This document concerns the pyridoxamine 5'-phosphate oxidase putative domain-containing protein from Pseudomonadota, the target of a 66-residue minibinder. Nothing here was measured in a laboratory: the structures and every effect on binding are computed predictions.

Target sequence: MLNAAHAAFIGRYTSMSVAARDARNHPVVGRALGCRVSESRSRLTVFLSASRAAPVLACLKENGAIALAVTRPTTNETLQLKGAVVEILPLAAADAAEMAAYRESFVAELTSLGYGREFSKGVLAGNEDSVAVVVELVSVFDQTPGPRAGTRMEGRT
Starting binder sequence: MKEVKKAAKKFLKENGSENIWQDAYSALLALARIGSDEDQEEVNKLFKKAKHKKIKKVIKDFLDED

This is the structural model for those sequences.
Amino acid sequence: MLNAAHAAFIGRYTSMSVAARDARNHPVVGRALGCRVSESRSRLTVFLSASRAAPVLACLKENGAIALAVTRPTTNETLQLKGAVVEILPLAAADAAEMAAYRESFVAELTSLGYGREFSKGVLAGNEDSVAVVVELVSVFDQTPGPRAGTRMEGRT
Amino acid sequence: MKEVKKAAKKFLKENGSENIWQDAYSALLALARIGSDEDQEEVNKLFKKAKHKKIKKVIKDFLDED
């Protein structure tokens, strides 16, 4: 369960990765194209390209175990999230706007690091086939480099 | 940890020269968390000691280890 500060953090100016594993525990990873947090902050909906993240989605359909890492590139501030997939859905009407807003924030973050603007726009291209993965959150970890890396965060307040 | 590193290297290769090292960092951390507790503990040890200026090098060196 996310606190309010973590919920505000993960959705903008971040690099998001999603990992899953197959039945033999071989892990796969893919890029997320945005997310939204439920009102209760107990669930996260993550947007993945059906084609670009196909190996991840195959694993999630099989067993539902999922982890995410969300990093702010300019500061290295990082959260790891662990959860279980509740369902995989077509995009809701508002999801395209959420993905577009996330993409703009990602471009701004990379541009501030010196990457070209057109290069940064291209990193999240190809999102016409995206799906929404609904995750019930189990654990949140502070993974920012430093003495507290790996610390489990409590979900309340 | 072999499987986590293998998956991370595969992700970076598939995203080619266009890949961003901050994405490599994010990918490694996601892979570690879906893995075993032992794999995650190795990552914790690695990044507890890491200085923010050195994160790129830390990731590169870690992925190049056997």

**Trial 1: loop and helix 4**

What happens when the binder takes Gly16Leu in a loop and Ile55Leu in helix 4?

The pair is superior by the score to the incumbent, here the starting design, and becomes the new incumbent. Gly16 has no steady contact with the target, and Leu16 only grazes the target's Phe119. Ile55 rests against the target's Pro145; Leu55 keeps that contact and adds Asn76. The extra nonpolar contact at position 55 may help, but the two replacements are not tested apart.

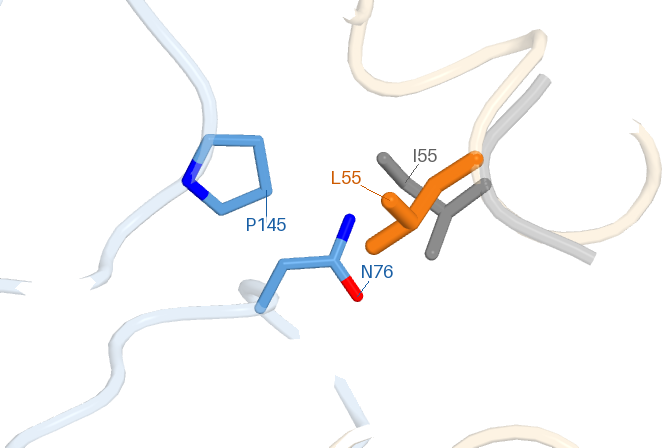
Close-up of Ile55Leu, with the old side chain in gray, the new one in orange and the target's Asn76 and Pro145 in blue. Dashes in these pictures mark polar contacts in a single prediction; the description keeps to bonds found in a majority of the models.

**Trial 2: helices 2 and 4**

How does the incumbent respond to Asp23Glu and Ile34Val in helix 2, with His52Lys in helix 4?

This trio is predicted to bind worse, so the incumbent stays. Glu23 keeps Asp23's hydrogen bond to the target's Ser15 and its salt bridge with Arg31. Val34 still covers Ala19, Ala20 and Arg21 but loses Ala65, Ile66 and Ala67. His52 bonds to Asn76 and to the backbone of Thr75 and Pro145, while Lys52 holds nothing steadily. The losses at 34 and 52 probably matter more than the conserved charge at 23.

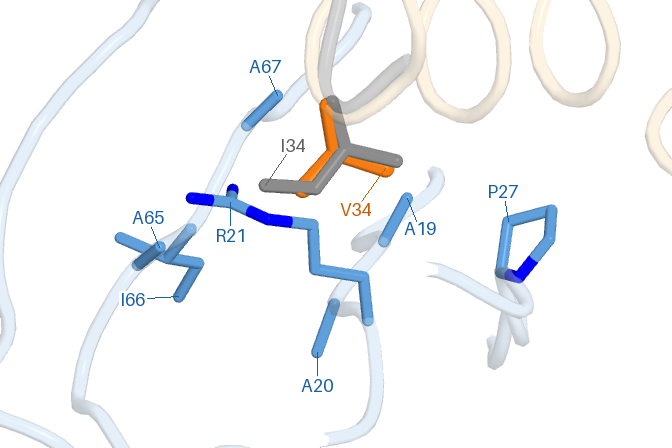
Close-up of Ile34Val beside the target's Ala19, Ala20, Arg21, Pro27, Ala65, Ile66 and Ala67.

**Trial 3: helices 1 and 3**

What do Glu3Ala and Ala7Leu in helix 1 do alongside Gln40Pro in helix 3?

Together they are predicted to destabilize the complex, and the incumbent remains. Glu3 leans on the target's Pro27, which Ala3 no longer reaches; Leu7 touches Pro27 just as Ala7 does. Gln40 hydrogen-bonds to the target's Gln80, and Pro40 makes no steady contact. Proline lacks glutamine's polar side chain, a likely part of the cost, though the trial cannot separate the three.

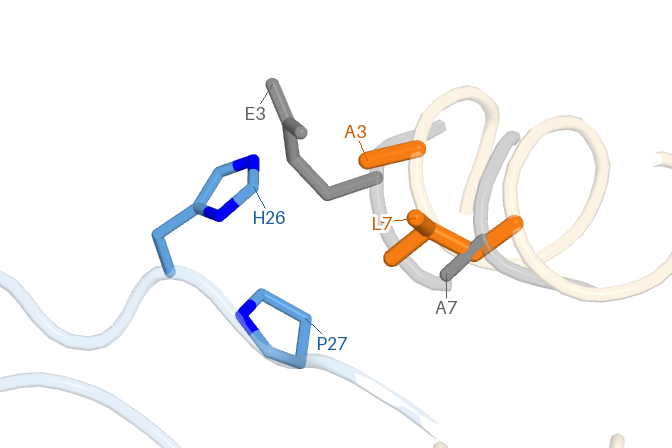
Close-up of Ala7Leu and Glu3Ala, with the target's His26 and Pro27.

**Trial 4: helices 2 and 4**

Can the incumbent take a reversed charge, Arg33Glu in helix 2, together with His52Lys in helix 4?

By the score the result is inferior, and neither replacement is kept. Arg33 lies along the target's Ala67, Gln80, Lys82 and Phe141 and hydrogen-bonds to Gln80. Glu33 loses Phe141 and that bond, and no salt bridge to Lys82 appears in return. Lys52 again loses His52's contacts with Thr75, Asn76 and Pro145. Fewer polar and packing contacts at both sites plausibly explain the drop.

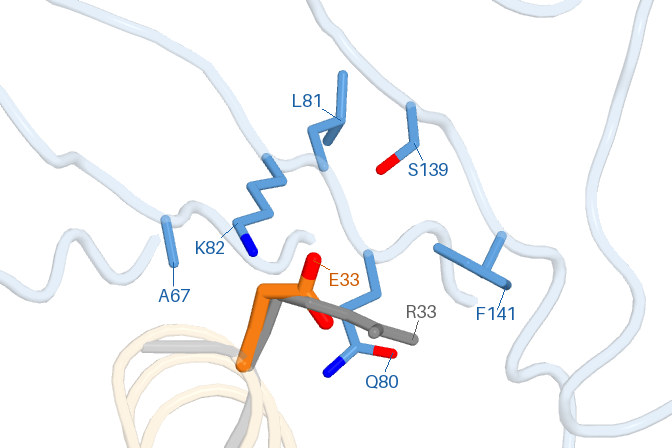
Close-up of Arg33Glu, with the target's Ala67, Gln80, Leu81, Lys82, Ser139 and Phe141.

**Trial 5: helix 3**

What follows from two neighboring replacements in helix 3, Phe47Tyr and Lys48Asp?

The complex is predicted to be less stable, and the incumbent holds its place. Tyr47 gains hydrogen bonds to the target's Gln143 and touches Pro145 and Ala149, but the backbone-to-backbone bond between residue 47 and Gly146 disappears. Lys48 bonds to the backbone of Pro147 and Ala149; Asp48 makes no steady contact. The shorter, oppositely charged side chain probably cannot replace lysine here, and its loss may outweigh tyrosine's gains.

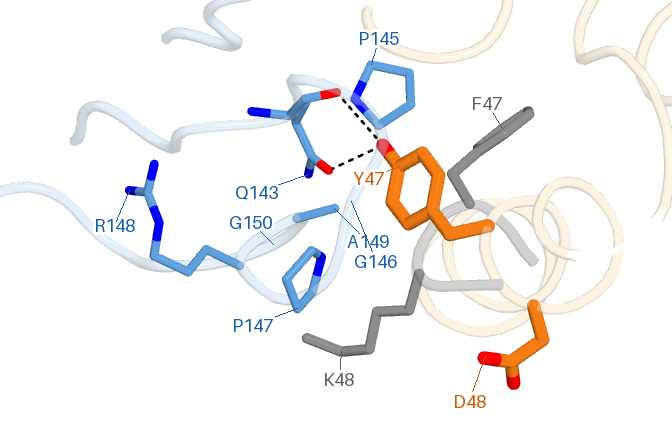
Close-up of Phe47Tyr and Lys48Asp, with the target's Gln143, Pro145, Gly146, Pro147, Arg148, Ala149 and Gly150.

**Trial 6: helix 2**

What do three replacements in helix 2 do at once: Gln22Phe, Ile34Val and Gly35Gln?

They are predicted to bind better than the incumbent, and all three are carried forward. Gln22 touches only the target's Pro73, whereas Phe22 also meets Ser15, Leu110 and Tyr115. Gln35 bonds to Asn25 and rests on Pro27, where Gly35 has no steady contact. Val34 gives up Ala67 and a backbone bond to Arg21. The likeliest gain is new contact at 22 and 35, though the credit remains shared.

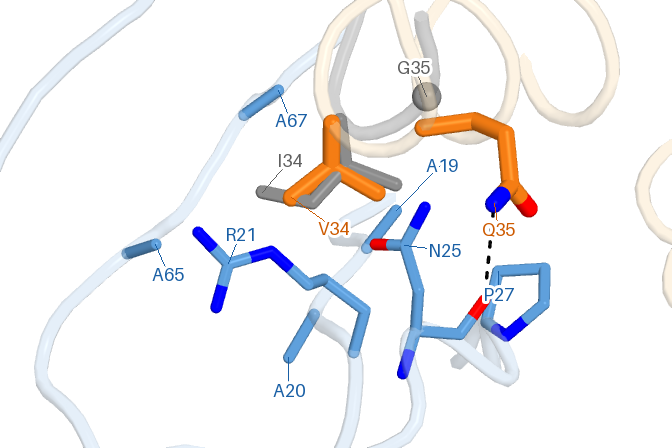
Close-up of Ile34Val and Gly35Gln, with the target's Ala19, Ala20, Arg21, Asn25, Pro27, Ala65 and Ala67.

**Trial 7: helices 2 and 3**

How does the new incumbent fare with Phe22Val in helix 2 and Asn44Leu and Lys48Ser in helix 3?

It fares worse by the score, so Phe22, Asn44 and Lys48 stay. Val22 touches the target's Thr71 and Pro73 but loses Ser15, Leu110 and Tyr115. Leu44 exchanges a hydrogen bond to Gln143 for contact with Ala149 and Gly150, and Ser48 merely skims Gly146. Valine is smaller than phenylalanine and not aromatic, which may explain part of the loss.

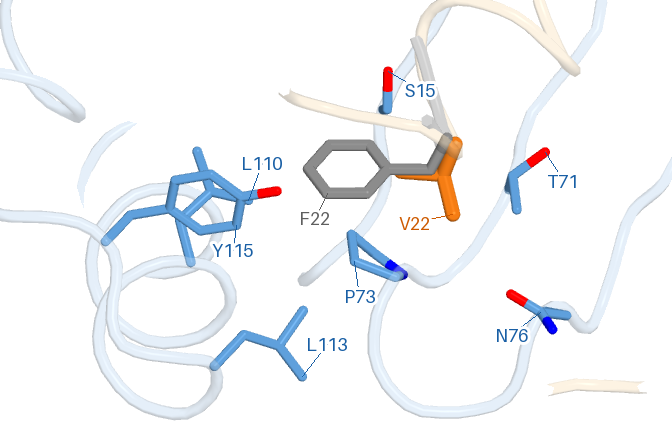
Close-up of Phe22Val, with the target's Ser15, Thr71, Pro73, Asn76, Leu110, Leu113 and Tyr115.

**Trial 8: helices 1 and 2**

What is the effect of Phe11His in helix 1 with Ala30Thr and Val34Leu in helix 2?

The effect is a large predicted destabilization of the complex, and the incumbent is unchanged. His11 keeps the target's Val29 and Gly30 but loses Arg31. Thr30 touches more of the target than Ala30 does, adding Ala19, Ala67 and Ala69, while Leu34 swaps Arg21 for Ala67. Elsewhere, Ala27 loses its backbone bond to Ser17. These contacts do not account for so large a drop.

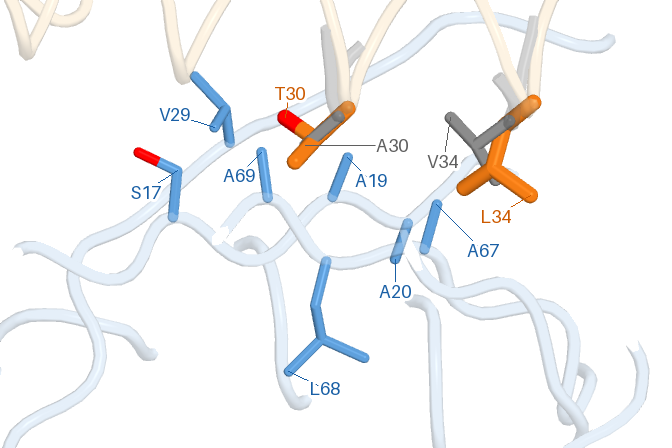
Close-up of Val34Leu and Ala30Thr, with the target's Ser17, Ala19, Ala20, Val29, Ala67, Leu68 and Ala69.

**Trial 9: helices 2 and 4**

What if Leu31Met in helix 2 is joined by Leu55Glu in helix 4?

The pair is predicted to bind far worse, and the incumbent survives. Met31 keeps all of Leu31's neighbors on the target: Ala19, Pro27, Val28 and Val29. Leu55 sits against Asn76 and Pro145, while Glu55 only brushes Asn76. A charged side chain is a poor substitute for a nonpolar one beside proline, so position 55 is the likelier source of trouble, though not a proven one.

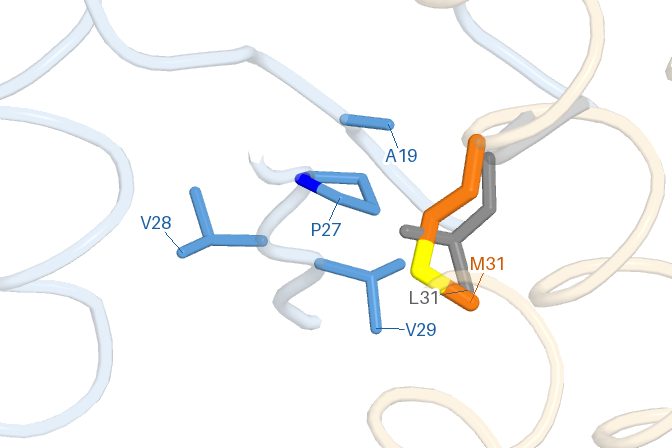
Close-up of Leu31Met, with the target's Ala19, Pro27, Val28 and Val29.

**Trial 10: helix 2**

What changes when helix 2 receives Tyr25Lys, Ser26Asn and Gln35Tyr?

The trio is predicted to stabilize the complex relative to the incumbent, and it becomes the new one. Tyr25 leans on the target's Thr78 and Pro145; Lys25 instead hydrogen-bonds to Thr71, Thr78 and the backbone of Asn76. Asn26 keeps Ser26's bond to Thr71 and adds one to the backbone of Ser15. Tyr35 retains the backbone bond to Asn25 and lies against Asn25 and Pro27. Added polar pairing at 25 and 26 is a reasonable explanation, but no single replacement earns the credit.

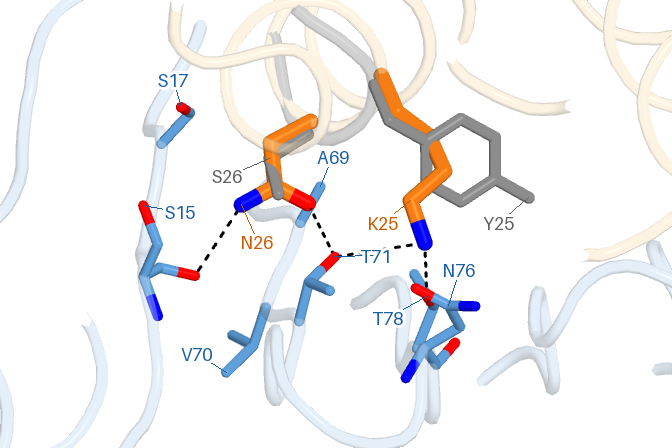
Close-up of Ser26Asn and Tyr25Lys, with the target's Ser15, Ser17, Ala69, Val70, Thr71, Asn76 and Thr78.

**Trial 11: helices 2 and 3**

Does the incumbent gain or lose from Ala27Val and Leu31Ala in helix 2 plus Phe47Ile in helix 3?

It loses: the combination is inferior by the score and is dropped. Val27 touches the target's Val29, as Ala27 does. Ala31 reaches only Pro27, giving up Ala19, Val28 and Val29. Ile47 keeps the backbone bond to Gly146 and adds Pro145 and Ala149. The smaller side chain at 31 is the clearest loss of contact, so it may contribute.

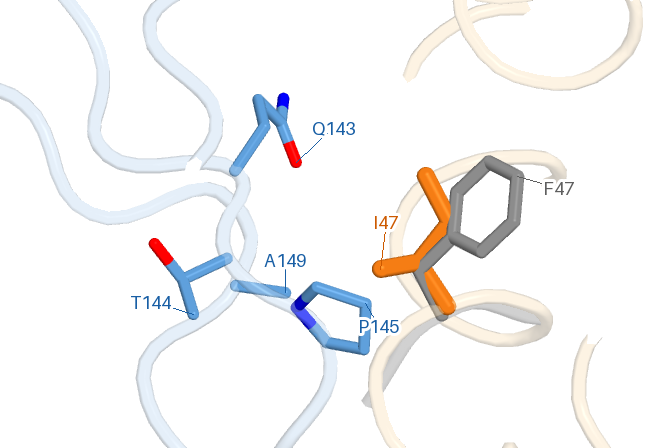
Close-up of Phe47Ile, with the target's Gln143, Thr144, Pro145 and Ala149.

**Trial 12: loop and helix 4**

What do Ala50Lys, in the loop before helix 4, and Leu55Ala, within that helix, bring?

They bring weaker predicted binding, and the incumbent stays. Ala50 only skims the target's Pro145 and Gly146, and Lys50 does little more than graze Gly146. Ala55 loses Leu55's hold on Pro145 and barely meets Asn76. Alanine's smaller nonpolar surface at 55 is a probable reason.

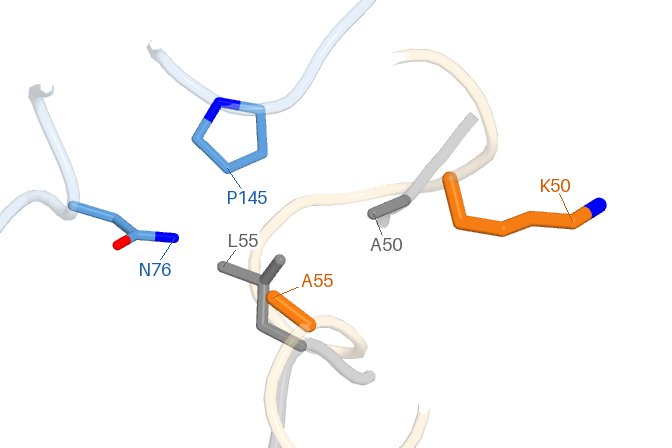
Close-up of Leu55Ala and Ala50Lys, with the target's Asn76 and Pro145.

**Trial 13: helix 2**

How do Asn26Lys and Val34Ile, both in helix 2, compare with the incumbent?

They are predicted to destabilize the complex, so Asn26 and Val34 remain. Lys26 bonds to the target's Ser15 and Ser17 but loses Asn26's bonds to Thr71 and the backbone of Ser15. It also places a positive charge near the target's Arg31. Ile34 keeps Val34's contacts and adds Ala65. Repulsion between like charges at 26 is a plausible cause.

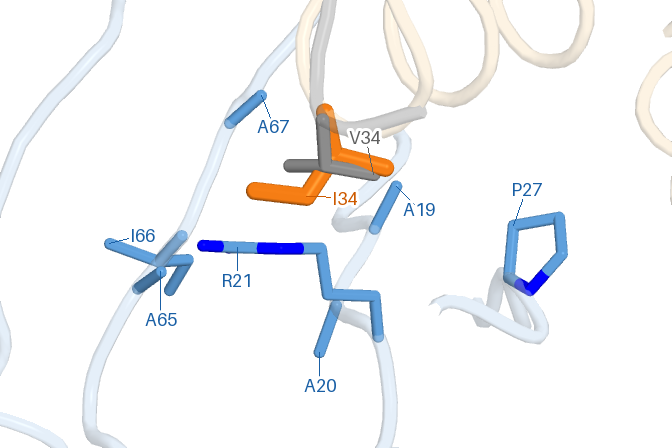
Close-up of Val34Ile, with the target's Ala19, Ala20, Arg21, Pro27, Ala65, Ile66 and Ala67.

**Trial 14: helix 2**

What becomes of the complex with the adjacent replacements Ala30Phe and Leu31Gln in helix 2?

By the score it is far inferior, and the incumbent is retained. Phe30 touches much more of the target than Ala30, including Ser17, Val18, Val29 and Ala67. Gln31, however, keeps only Pro27, and nearby Asn26 and Leu29 lose hydrogen bonds to Ser15 and Gln80. Phenylalanine's bulk may disturb its neighbors, while glutamine puts a polar group where leucine met nonpolar residues.

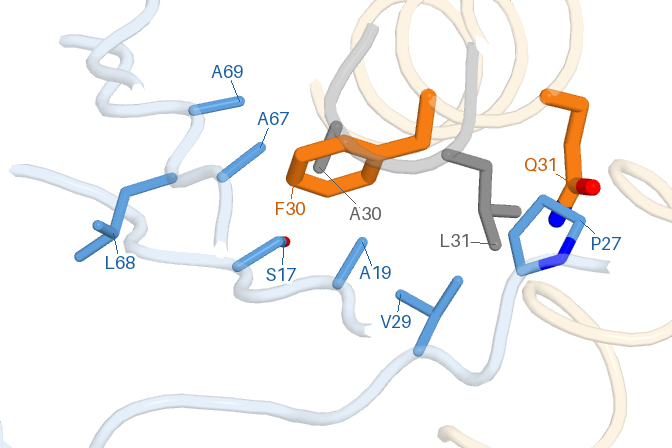
Close-up of Ala30Phe and Leu31Gln, with the target's Ser17, Ala19, Pro27, Val29, Ala67, Leu68 and Ala69.

**Trial 15: helices 1 and 2**

Where do Glu3Asn in helix 1 and Lys25Tyr in helix 2 leave the design?

They leave it about level with the incumbent, which is therefore kept. Asn3 rests on the target's Pro27, as Glu3 does. Tyr25 gives up lysine's bonds to Thr71, Asn76 and Thr78, but regains contact with Thr78 and Pro145 and a bond to the backbone of Gln143. The two sets of contacts at 25 may roughly balance.

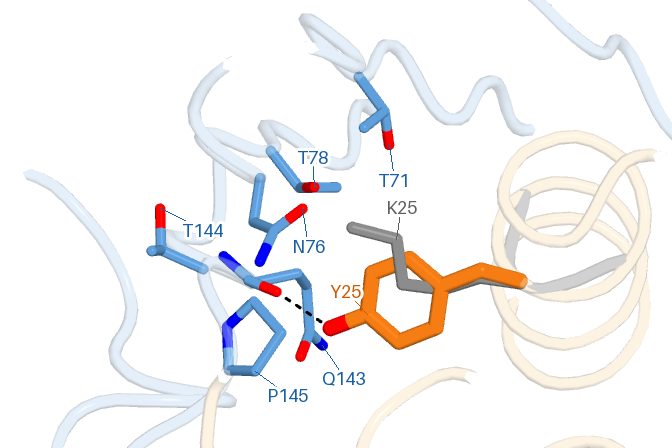
Close-up of Lys25Tyr, with the target's Thr71, Asn76, Thr78, Gln143, Thr144 and Pro145.

**Trial 16: loop and helix 2**

What do Leu16Gly and Asn19Leu in the loop do when combined with Leu31Ala in helix 2?

Predicted binding is essentially unchanged, and the incumbent stays. Both Gly16 and Leu16 merely graze the target's Phe119, and residue 19 keeps its backbone bond to Tyr115. Ala31 again retains only Pro27. The contacts lost at 31 would suggest a penalty, so the contacts do not fully explain this even result.

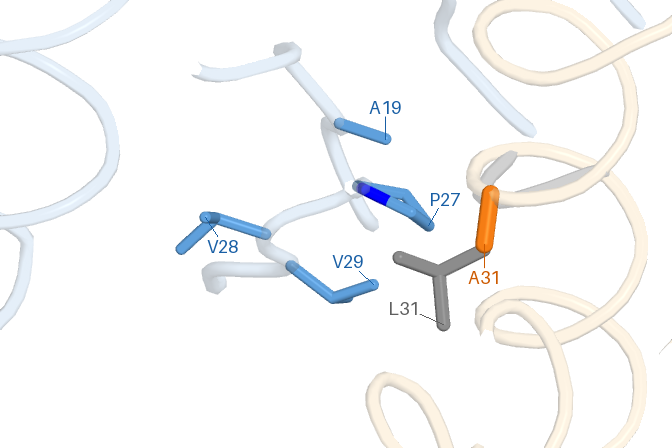
Close-up of Leu31Ala, with the target's Ala19, Pro27, Val28 and Val29.

**Trial 17: loop and helix 2**

What happens with Ile20Leu in the loop and Asn26Tyr in helix 2?

The pair is predicted to bind far worse, and the incumbent stands. Ile20 touches the target's Tyr115 and Phe119, while Asn26 bonds to Thr71 and the backbone of Ser15. The model does not place either new side chain reliably, so the replacement contacts cannot be read. Tyrosine's much larger size at 26 is one possible cause.

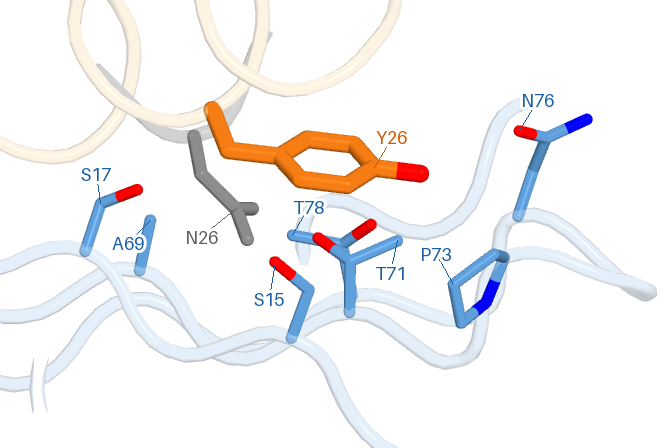
Close-up of Asn26Tyr, with the target's Ser15, Ser17, Ala69, Thr71, Pro73, Asn76 and Thr78.

**The final design**

Which design stands at the end?

It is the incumbent from trial 10, predicted to bind far better than the starting design. It carries Gly16Leu, Gln22Phe, Tyr25Lys, Ser26Asn, Ile34Val, Gly35Tyr and Ile55Leu.

Final binder sequence: MKEVKKAAKKFLKENLSENIWFDAKNALLALARVYSDEDQEEVNKLFKKAKHKKLKKVIKDFLDED

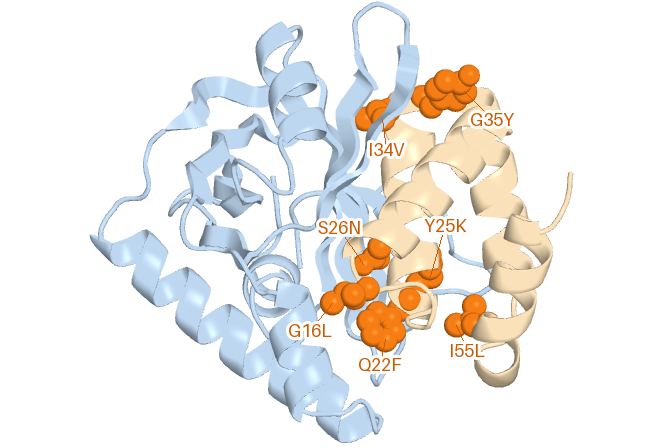
The whole final complex, with the target in pale blue, the binder in pale orange and the side chains that differ from the start as orange spheres.

**What this target wants from a binder**

Which positions carry the interface, and what does each need?

Helix 2 carries most of it. The predictions favor an aromatic Phe22 against the target's Pro73, Leu110 and Tyr115, and a polar Asn26 near Ser15 and Thr71; lysine and tyrosine at 26 both appear in losing trials. Position 25 seems to accept either lysine or tyrosine. At 35, glutamine and then tyrosine, both meeting Asn25 and Pro27, arrive in winning combinations.

Where is size a concern? Ala30 is best left small: threonine and phenylalanine both gain contacts, yet both belong to far worse combinations. Position 34 suits a nonpolar side chain, but the trials do not settle which. Leu31 fits its nonpolar surroundings, although alanine there appears in one worse trial and one even one.

What holds the edges? Leu55 favors nonpolar contact with Pro145, and the trials with glutamate or alanine there do worse. His52, Lys48 and Arg33 are worth keeping, since every trial that replaces them is predicted to bind worse. Asp23 pairs with the target's Arg31, a good reason to keep a negative charge there.

What should be avoided? The predictions speak against charge at 55, added positive charge at 26 and bulk at 30. Because replacements were always tried in groups, each of these lessons is a likelihood and not an isolated effect.